User: The target is a bacterial Rrf2 family transcriptional regulator.

Target sequence: MNTSSRFTVGIHILTLLAYGGGEAMTSEYMAGSVNTNPVVIRRLLSLLRAARLVTSQGGPGGGWQLARPARGITLRDVYLATEGNTLFPMHPNAPNPRCPVGSTIQSALSGHFDDARHALEQQLGQTTIADLVQEVKTQPR

Starting binder: SEEQERMKRLGYELAAAIEKEMGDSEEFLELLDAIIEKIMNGEYDRETYKRFLARFEELKRAQ

Folding the sequences together gives this model.
Amino acid sequence: MNTSSRFTVGIHILTLLAYGGGEAMTSEYMAGSVNTNPVVIRRLLSLLRAARLVTSQGGPGGGWQLARPARGITLRDVYLATEGNTLFPMHPNAPNPRCPVGSTIQSALSGHFDDARHALEQQLGQTTIADLVQEVKTQPR
Amino acid sequence: SEEQERMKRLGYELAAAIEKEMGDSEEFLELLDAIIEKIMNGEYDRETYKRFLARFEELKRAQ
């Protein structure tokens, strides 16, 4: 069972940063909200920083904050920053090259899998982190 | 379970140790990512911990 929750945790991190009104937050504080270890949060923050979604400041009073407005960050941005693998990975053993199906099936599928991935990304591009903050603020408690 | 929680704690401790060693090493980073993925997926058991610990020690020796 190798399902990635990196995407979900990445969304949670960015939503926290946006919900806090842009104030810097520590990885320890965010780990408390996510209910995980700070090492997980730091790894996700490294990925998000590489995608230019967060920035960090060192020293006392330092921490992490959004690199750009929450309304300018989509779930697609987070997906691309946190998910490096193909949506439908091919079987790790190369198929039998002497079989007409085995010799062609992975190449034949690649275009179809690209289309599916683009459709997923298009859908994720329609929701921003600002949208999620608004949803959180309007949820009954 | 108490065993699952203990394995998660040991996994996080190993992850923190790797984080301190890794610098720019791709091999340490790959191991760190693998550990985090197993813990997040609920798949971190004693055998997985032993395998990752052995890999960490191997990478340290190759440095």

Reply: All structures and outcomes here come from prediction, and none has been measured.

User: What happens with Y12→L, A15→R and M40→Y in the binder?

Reply: The modelled interaction gets weaker, and the design has no reliable placement on the target. In the starting binder, Y12 on helix 1 lies against target N37, V39 and V40, while A15 meets V39. M40, on helix 2, only grazes the target. Leucine may cover less surface than the ring, and arginine may crowd the valine, but the effects can't be separated. The starting binder remains the reference.

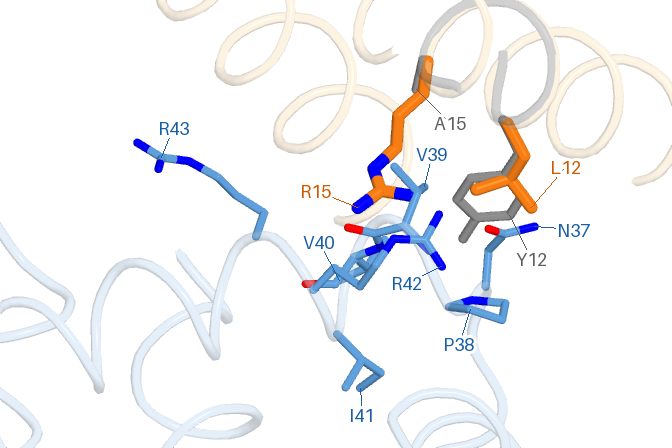
Y12→L and A15→R overlaid on the reference pose near target N37, V39 and V40, with old side chains gray, new ones orange and target residues blue. Only one of the repeated predictions is pictured each time, with dashes for its possible hydrogen bonds; the text goes by what most predictions agree on, which may be fewer bonds.

User: How about D33→A, I36→M and E43→I?

Reply: This combination is predicted to be very harmful. On helix 2 of the reference, D33 forms salt bridges with target R6 and R43, and I36 rests against target V40 and R43. The binder's E43 sits in a loop with no steady contact. Alanine cannot pair with arginines, a plausible reason why no convincing complex emerges, though the other substitutions may contribute.

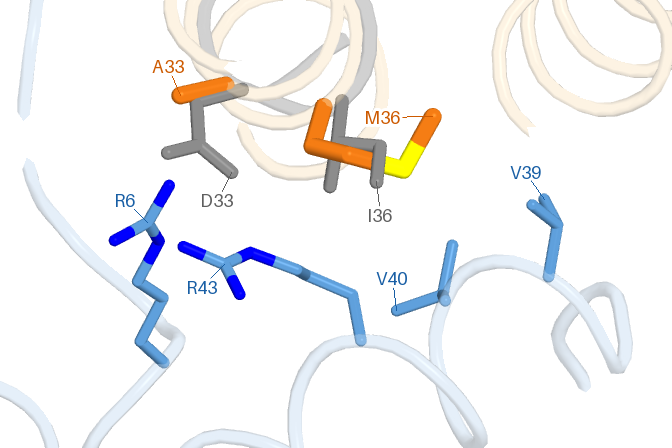
D33→A and I36→M overlaid on the reference pose, with target R6, V40 and R43.

User: And E43→R alone?

Reply: It ranks lower, and the binder's position becomes uncertain. The substitution reverses a charge, but the original glutamate has no lasting contact with the target, so the contacts don't explain the result.

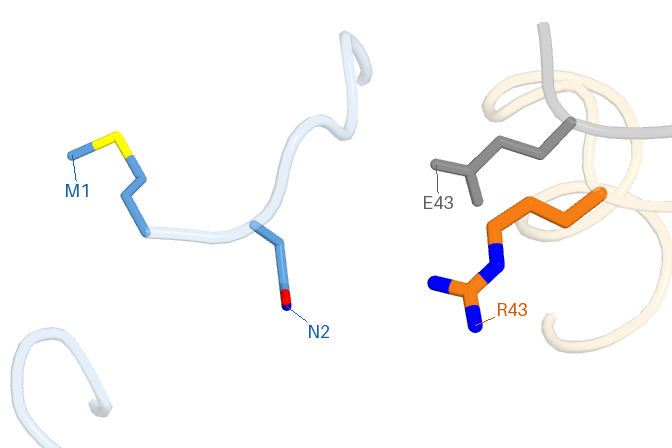
E43→R beside target M1 and N2.

User: What do E37→Y, N41→G and E43→F do?

Reply: They are expected to hurt. On the binder's helix 2, E37 brushes target N2, T3 and R6, and N41 leans on N2. Glycine removes that side chain and tends to loosen a helix, while the two aromatic rings add bulk. Any of these could be why the model finds no dependable pose.

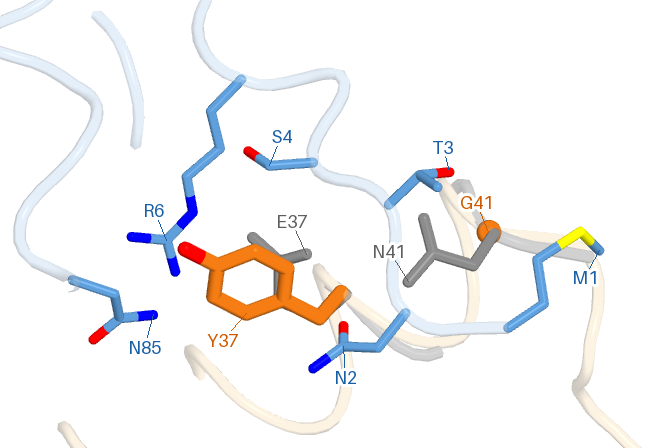
E37→Y and N41→G overlaid on the reference pose, with target N2, T3, S4 and R6.

User: What about L32→Y, I36→M and E43→F?

Reply: The design ranks far lower, with no trustworthy docking. The binder's L32, on helix 2, only just reaches target V39, so a tyrosine there may be hard to accommodate. Methionine also replaces the compact, branched I36 next to target V40 and R43 with a more flexible chain. Neither substitution, nor the one in the loop, is isolated here.

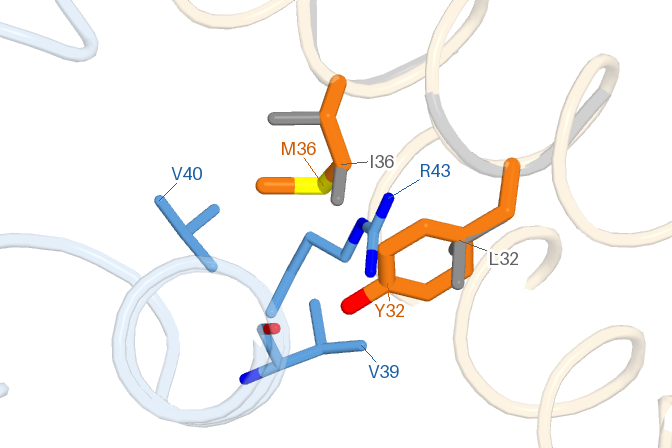
L32→Y and I36→M overlaid on the reference pose, with target V39, V40 and R43.

User: Suppose the binder carries Y12→T, M40→S and N41→H.

Reply: That is predicted to diminish binding sharply, leaving the arrangement of the chains unresolved. Threonine is much too short to copy the way Y12 spreads over target N37, V39 and V40, which could account for the drop. However, the light contacts of binder M40 and the contact of N41 with target N2 are altered too.

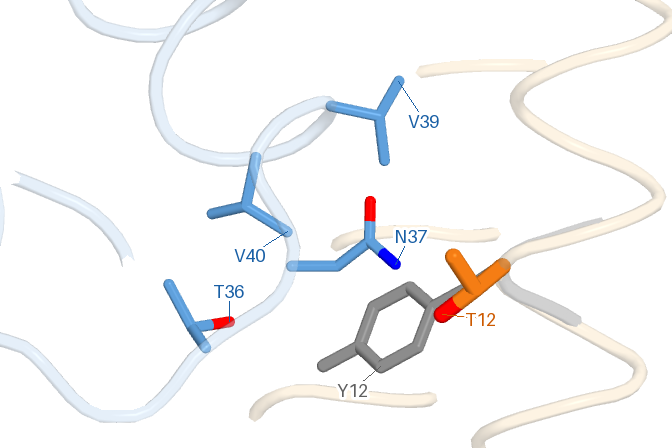
Y12→T overlaid on the reference pose, with target T36, N37, V39 and V40.

User: How do E19→A, E37→H and M40→S fare?

Reply: The modelled interaction gets much weaker, and no pose is credible. E19, on the binder's helix 1, lies along target R42 and forms a salt bridge with it. Alanine offers neither the reach nor the charge. Since binder E37 and M40 make only glancing contacts, E19→A is the natural suspect, although this design alone can't establish that.

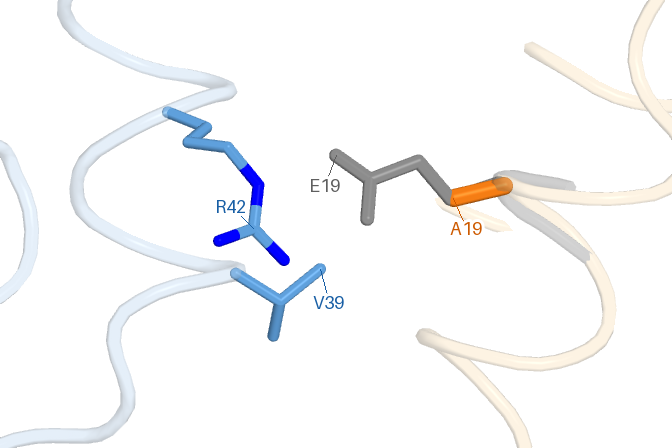
E19→A overlaid on the reference pose, with target V39 and R42.

User: What does M40→E do by itself?

Reply: It is predicted to boost binding. The binder's methionine only skims target S5, V9 and V40, whereas the glutamate forms a hydrogen bond with target T36. A carboxylate is a good acceptor for a threonine hydroxyl, so the gain probably comes from trading loose contact for a specific polar one. This design becomes the reference.

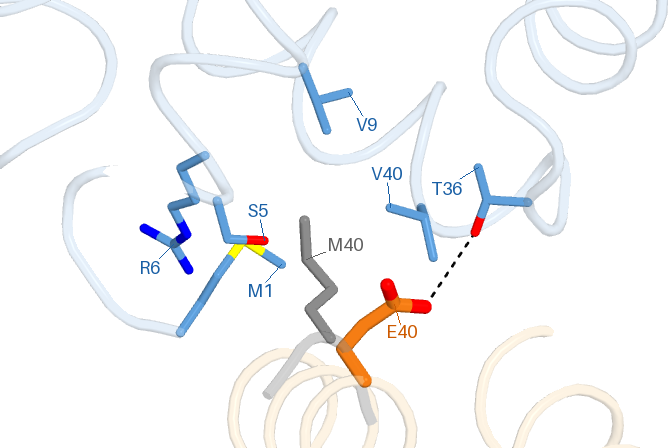
M40→E among target S5, V9, T36 and V40.

User: With that in place, what about E37→D?

Reply: The predicted binding is essentially unchanged. The binder's E37 has no steady partner in this reference, while the shorter aspartate forms a salt bridge with target R6. Binder Y12 also gains a hydrogen bond to target T36, and E40 settles against target V40. The added contacts bring no clear advantage, so the reference keeps E37.

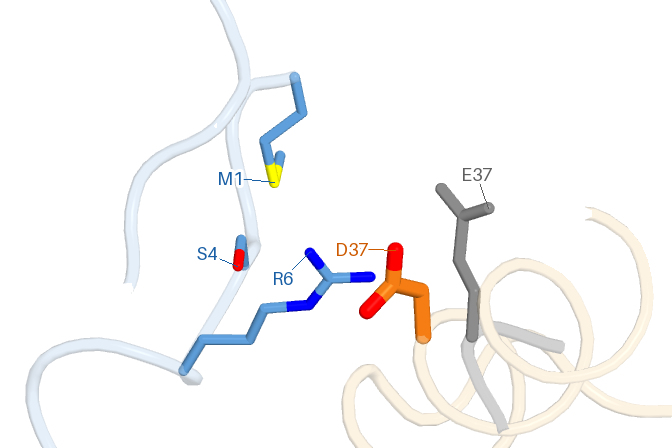
E37→D near target S4 and R6.

User: What comes of A16→V, R51→Y and A62→E?

Reply: Together they are expected to help. On helix 1, A16 hardly reaches target V39, and the larger valine fits against it, a natural hydrophobic pairing. Binder positions 51 and 62, on helix 3, have no steady target contact before or after. The Y12 hydrogen bond to target T36 and the E40 contact with target V40 appear here too. V16 is a plausible contributor, but it isn't isolated, and all three substitutions enter the reference.

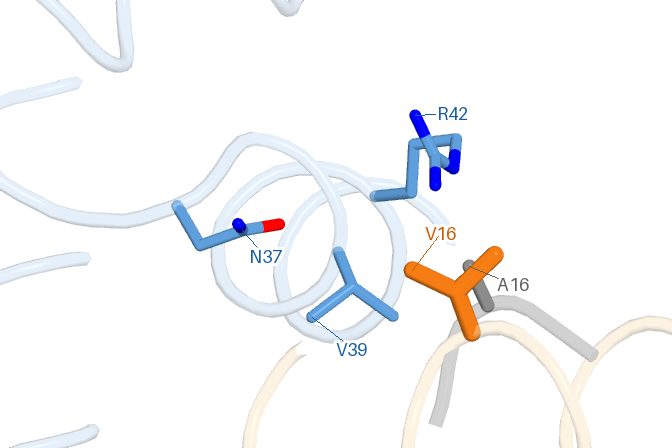
A16→V beside target N37, V39 and R42.

User: And L29→M, L32→Q and D33→K, all on helix 2?

Reply: These are predicted to be very harmful, with no reliable complex. In the reference, L29 rests on target R43, L32 grazes target V39, and D33 pairs with target R6 and R43. Lysine would put a positive charge between those arginines, likely turning attraction into repulsion. Replacing the two leucines may add to the damage.

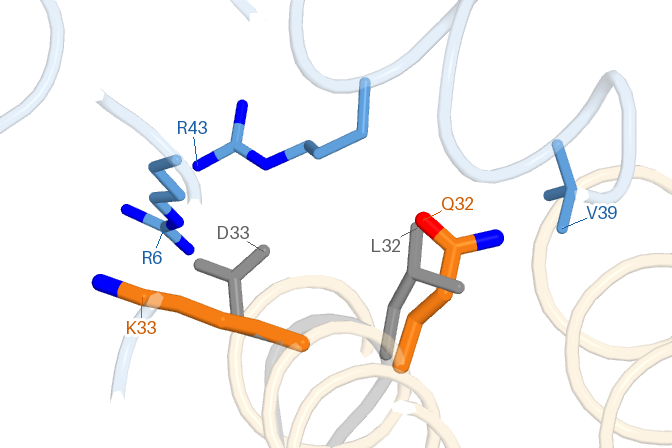
D33→K and L32→Q overlaid on the reference pose, with target R6, V39 and R43.

User: What if the substitutions are V16→A, I36→L and R46→E?

Reply: The design ranks about level with the reference, which stays as it is. A16 loosens the contact with target V39, L36 keeps target R43 but loses V40, and position 46 on helix 3 has no steady contact either way. Binder Y12 and E40 lose their hydrogen bonds to target T36, and E19 slips off V39. In exchange, Y12 lies against target V39 and V40, and E40 bonds to the backbone of target S5. The rearrangement seems to compensate, suggesting V16 is not indispensable.

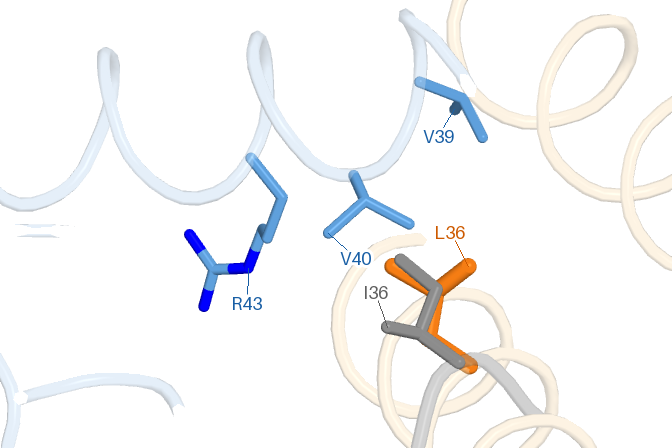
I36→L with target V39, V40 and R43.

User: How does the binder do with M22→L, E37→L and I39→V?

Reply: The modelled interaction gets stronger, and this design becomes the reference. Where E37 had no steady partner, leucine nestles against target N2 and S4, perhaps giving the target's N-terminal stretch a surface to settle on. Binder positions 22 and 39 make no lasting target contact in either form. L37 is the visible change at the interface, but the other two could matter through the binder's own fold.

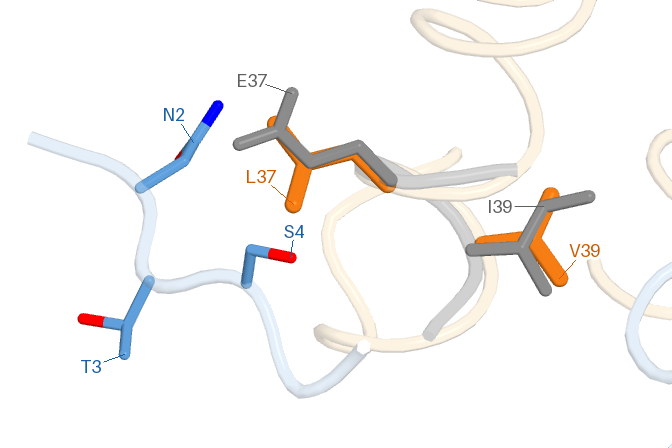
E37→L and I39→V near target N2, T3 and S4.

User: What is the effect of E19→M?

Reply: It is expected to hurt badly, and the binder no longer finds a well-defined position. E19 lies against target V39 and R42 and forms a salt bridge with R42. Methionine has similar length and could offer nonpolar contact, but it has no charge. Because this is the only substitution, the result points to the salt bridge as important.

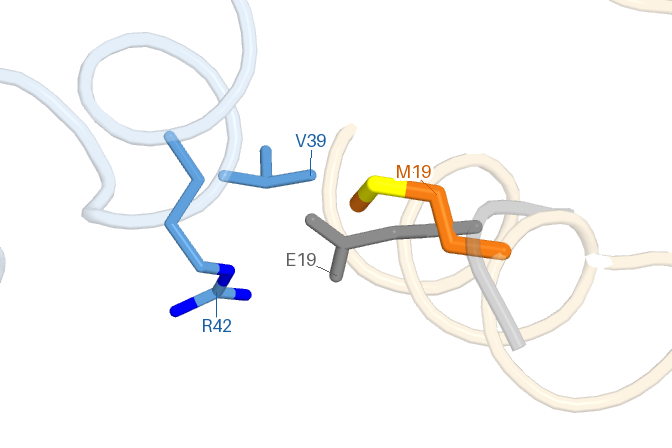
E19→M overlaid on the reference pose, with target V39 and R42.

User: What about E19→D with L32→I and N41→F?

Reply: Predicted binding diminishes greatly, and the pose is uncertain. Aspartate keeps the charge of E19 but is shorter, so it may fall short of target R42. Phenylalanine cannot make the side-chain hydrogen bond that N41 now has with the backbone of target T3, and isoleucine reshapes a marginal contact with target V39 and R43. With all three changed, aspartate's own effect remains open.

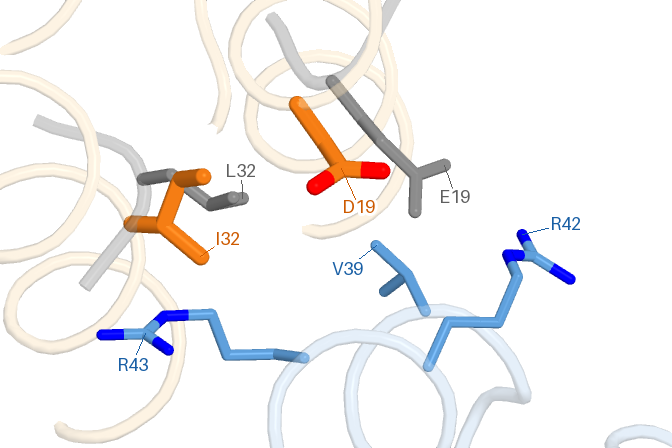
E19→D and L32→I near target V39, R42 and R43.

User: And K38→T?

Reply: This one ranks lower. K38, on the binder's helix 2, just brushes target N2, and threonine has no steady target contact. So faint a contact explains little. Threonine's poorer fit in helices may play a part.

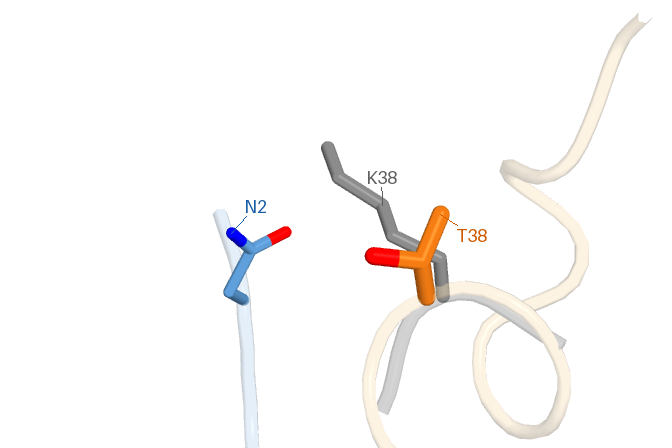
K38→T beside target N2.

User: What happens with Y12→F, I36→L and L37→S?

Reply: The modelled interaction becomes far weaker, although the binder still docks. F12 covers target N37, V39 and V40 but lacks the hydroxyl that bonded to T36. L36 keeps the contacts with target V40 and R43, while S37 gives up leucine's hold on target N2 and S4 and merely grazes T3. Binder E19 also loses target V39, and E40 loses target V40. I36→L was tolerated in an earlier combination, so positions 12 and 37 seem the likelier causes.

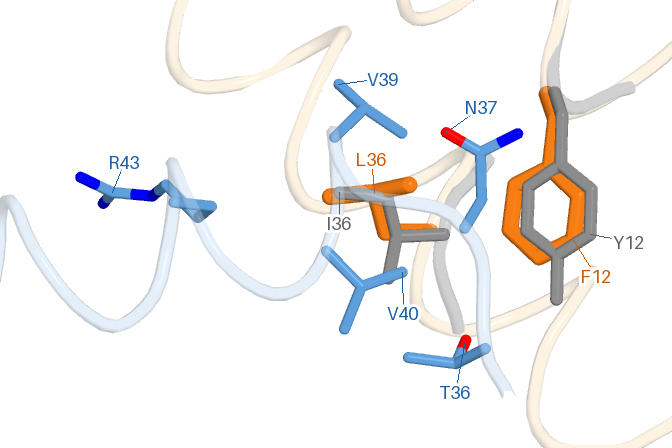
Y12→F and I36→L with target T36, N37, V39, V40 and R43.

User: How about L37→F, E40→K and E43→D?

Reply: They are predicted to be very harmful, and no placement is convincing. Lysine replaces the carboxylate that accepts a hydrogen bond from target T36, and it brings positive charge to an arginine-rich face. Phenylalanine may be too bulky where L37 meets target N2 and S4, and the binder's E43 only brushes N2. The charge reversal is a reasonable explanation, though not an isolated one.

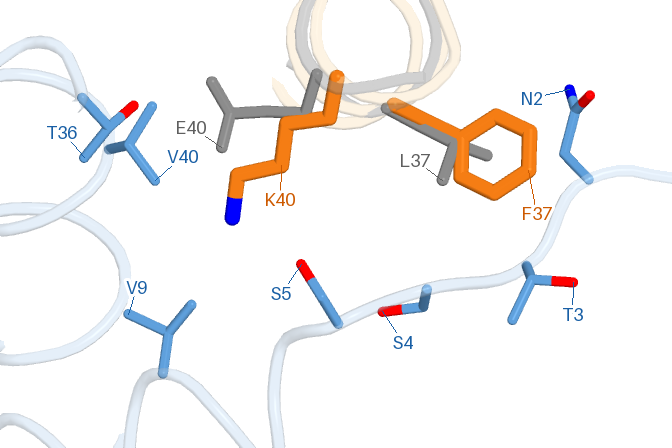
E40→K and L37→F overlaid on the reference pose, with target N2, S4, T36 and V40.

User: What does E19→A do on its own?

Reply: It ranks far below the reference, with no dependable pose. Alanine removes the salt bridge to target R42 and most of the side chain that lay against V39 and R42. Both a small and a long uncharged residue thus fare poorly here, which supports a need for the carboxylate.

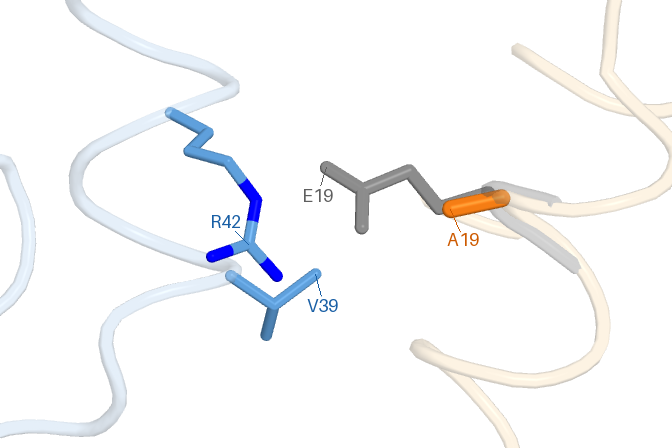
E19→A overlaid on the reference pose, with target V39 and R42.

User: Which design is best overall?

Reply: It is the one carrying A16→V, M22→L, E37→L, I39→V, M40→E, R51→Y and A62→E. It ranks far above the starting binder, and its interface is predicted with confidence.

Final binder: SEEQERMKRLGYELAVAIEKELGDSEEFLELLDAIILKVENGEYDRETYKYFLARFEELKREQ

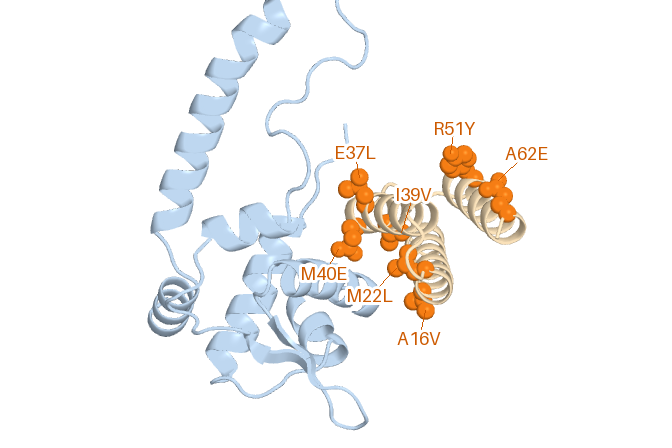
The whole final complex, with the target pale blue, the binder pale orange and side chains that differ from the start as orange spheres.

User: What does this target want from a binder?

Reply: The predictions favor acidic residues facing the target's arginines, around a hydrophobic patch. The best evidence is for glutamate at binder position 19, paired with target R42, and at position 40, hydrogen-bonded to target T36. D33 bridges target R6 and R43, though it is only ever changed alongside other residues.

For the patch at target V39 and V40, the favored binder has compact nonpolar residues in A15, V16 and I36, plus Y12, whose hydroxyl also reaches T36. L29 supports target R43. At the target's N-terminus, binder L37 meets N2 and S4, and N41 bonds to the backbone of T3.

The predictions argue against uncharged residues at binder position 19, and against E43→R and K38→T despite their scant contacts. Less certainly, because the evidence comes from combinations, they disfavor lysine at 33 or 40, replacing Y12 or N41, and serine or an aromatic ring at 37.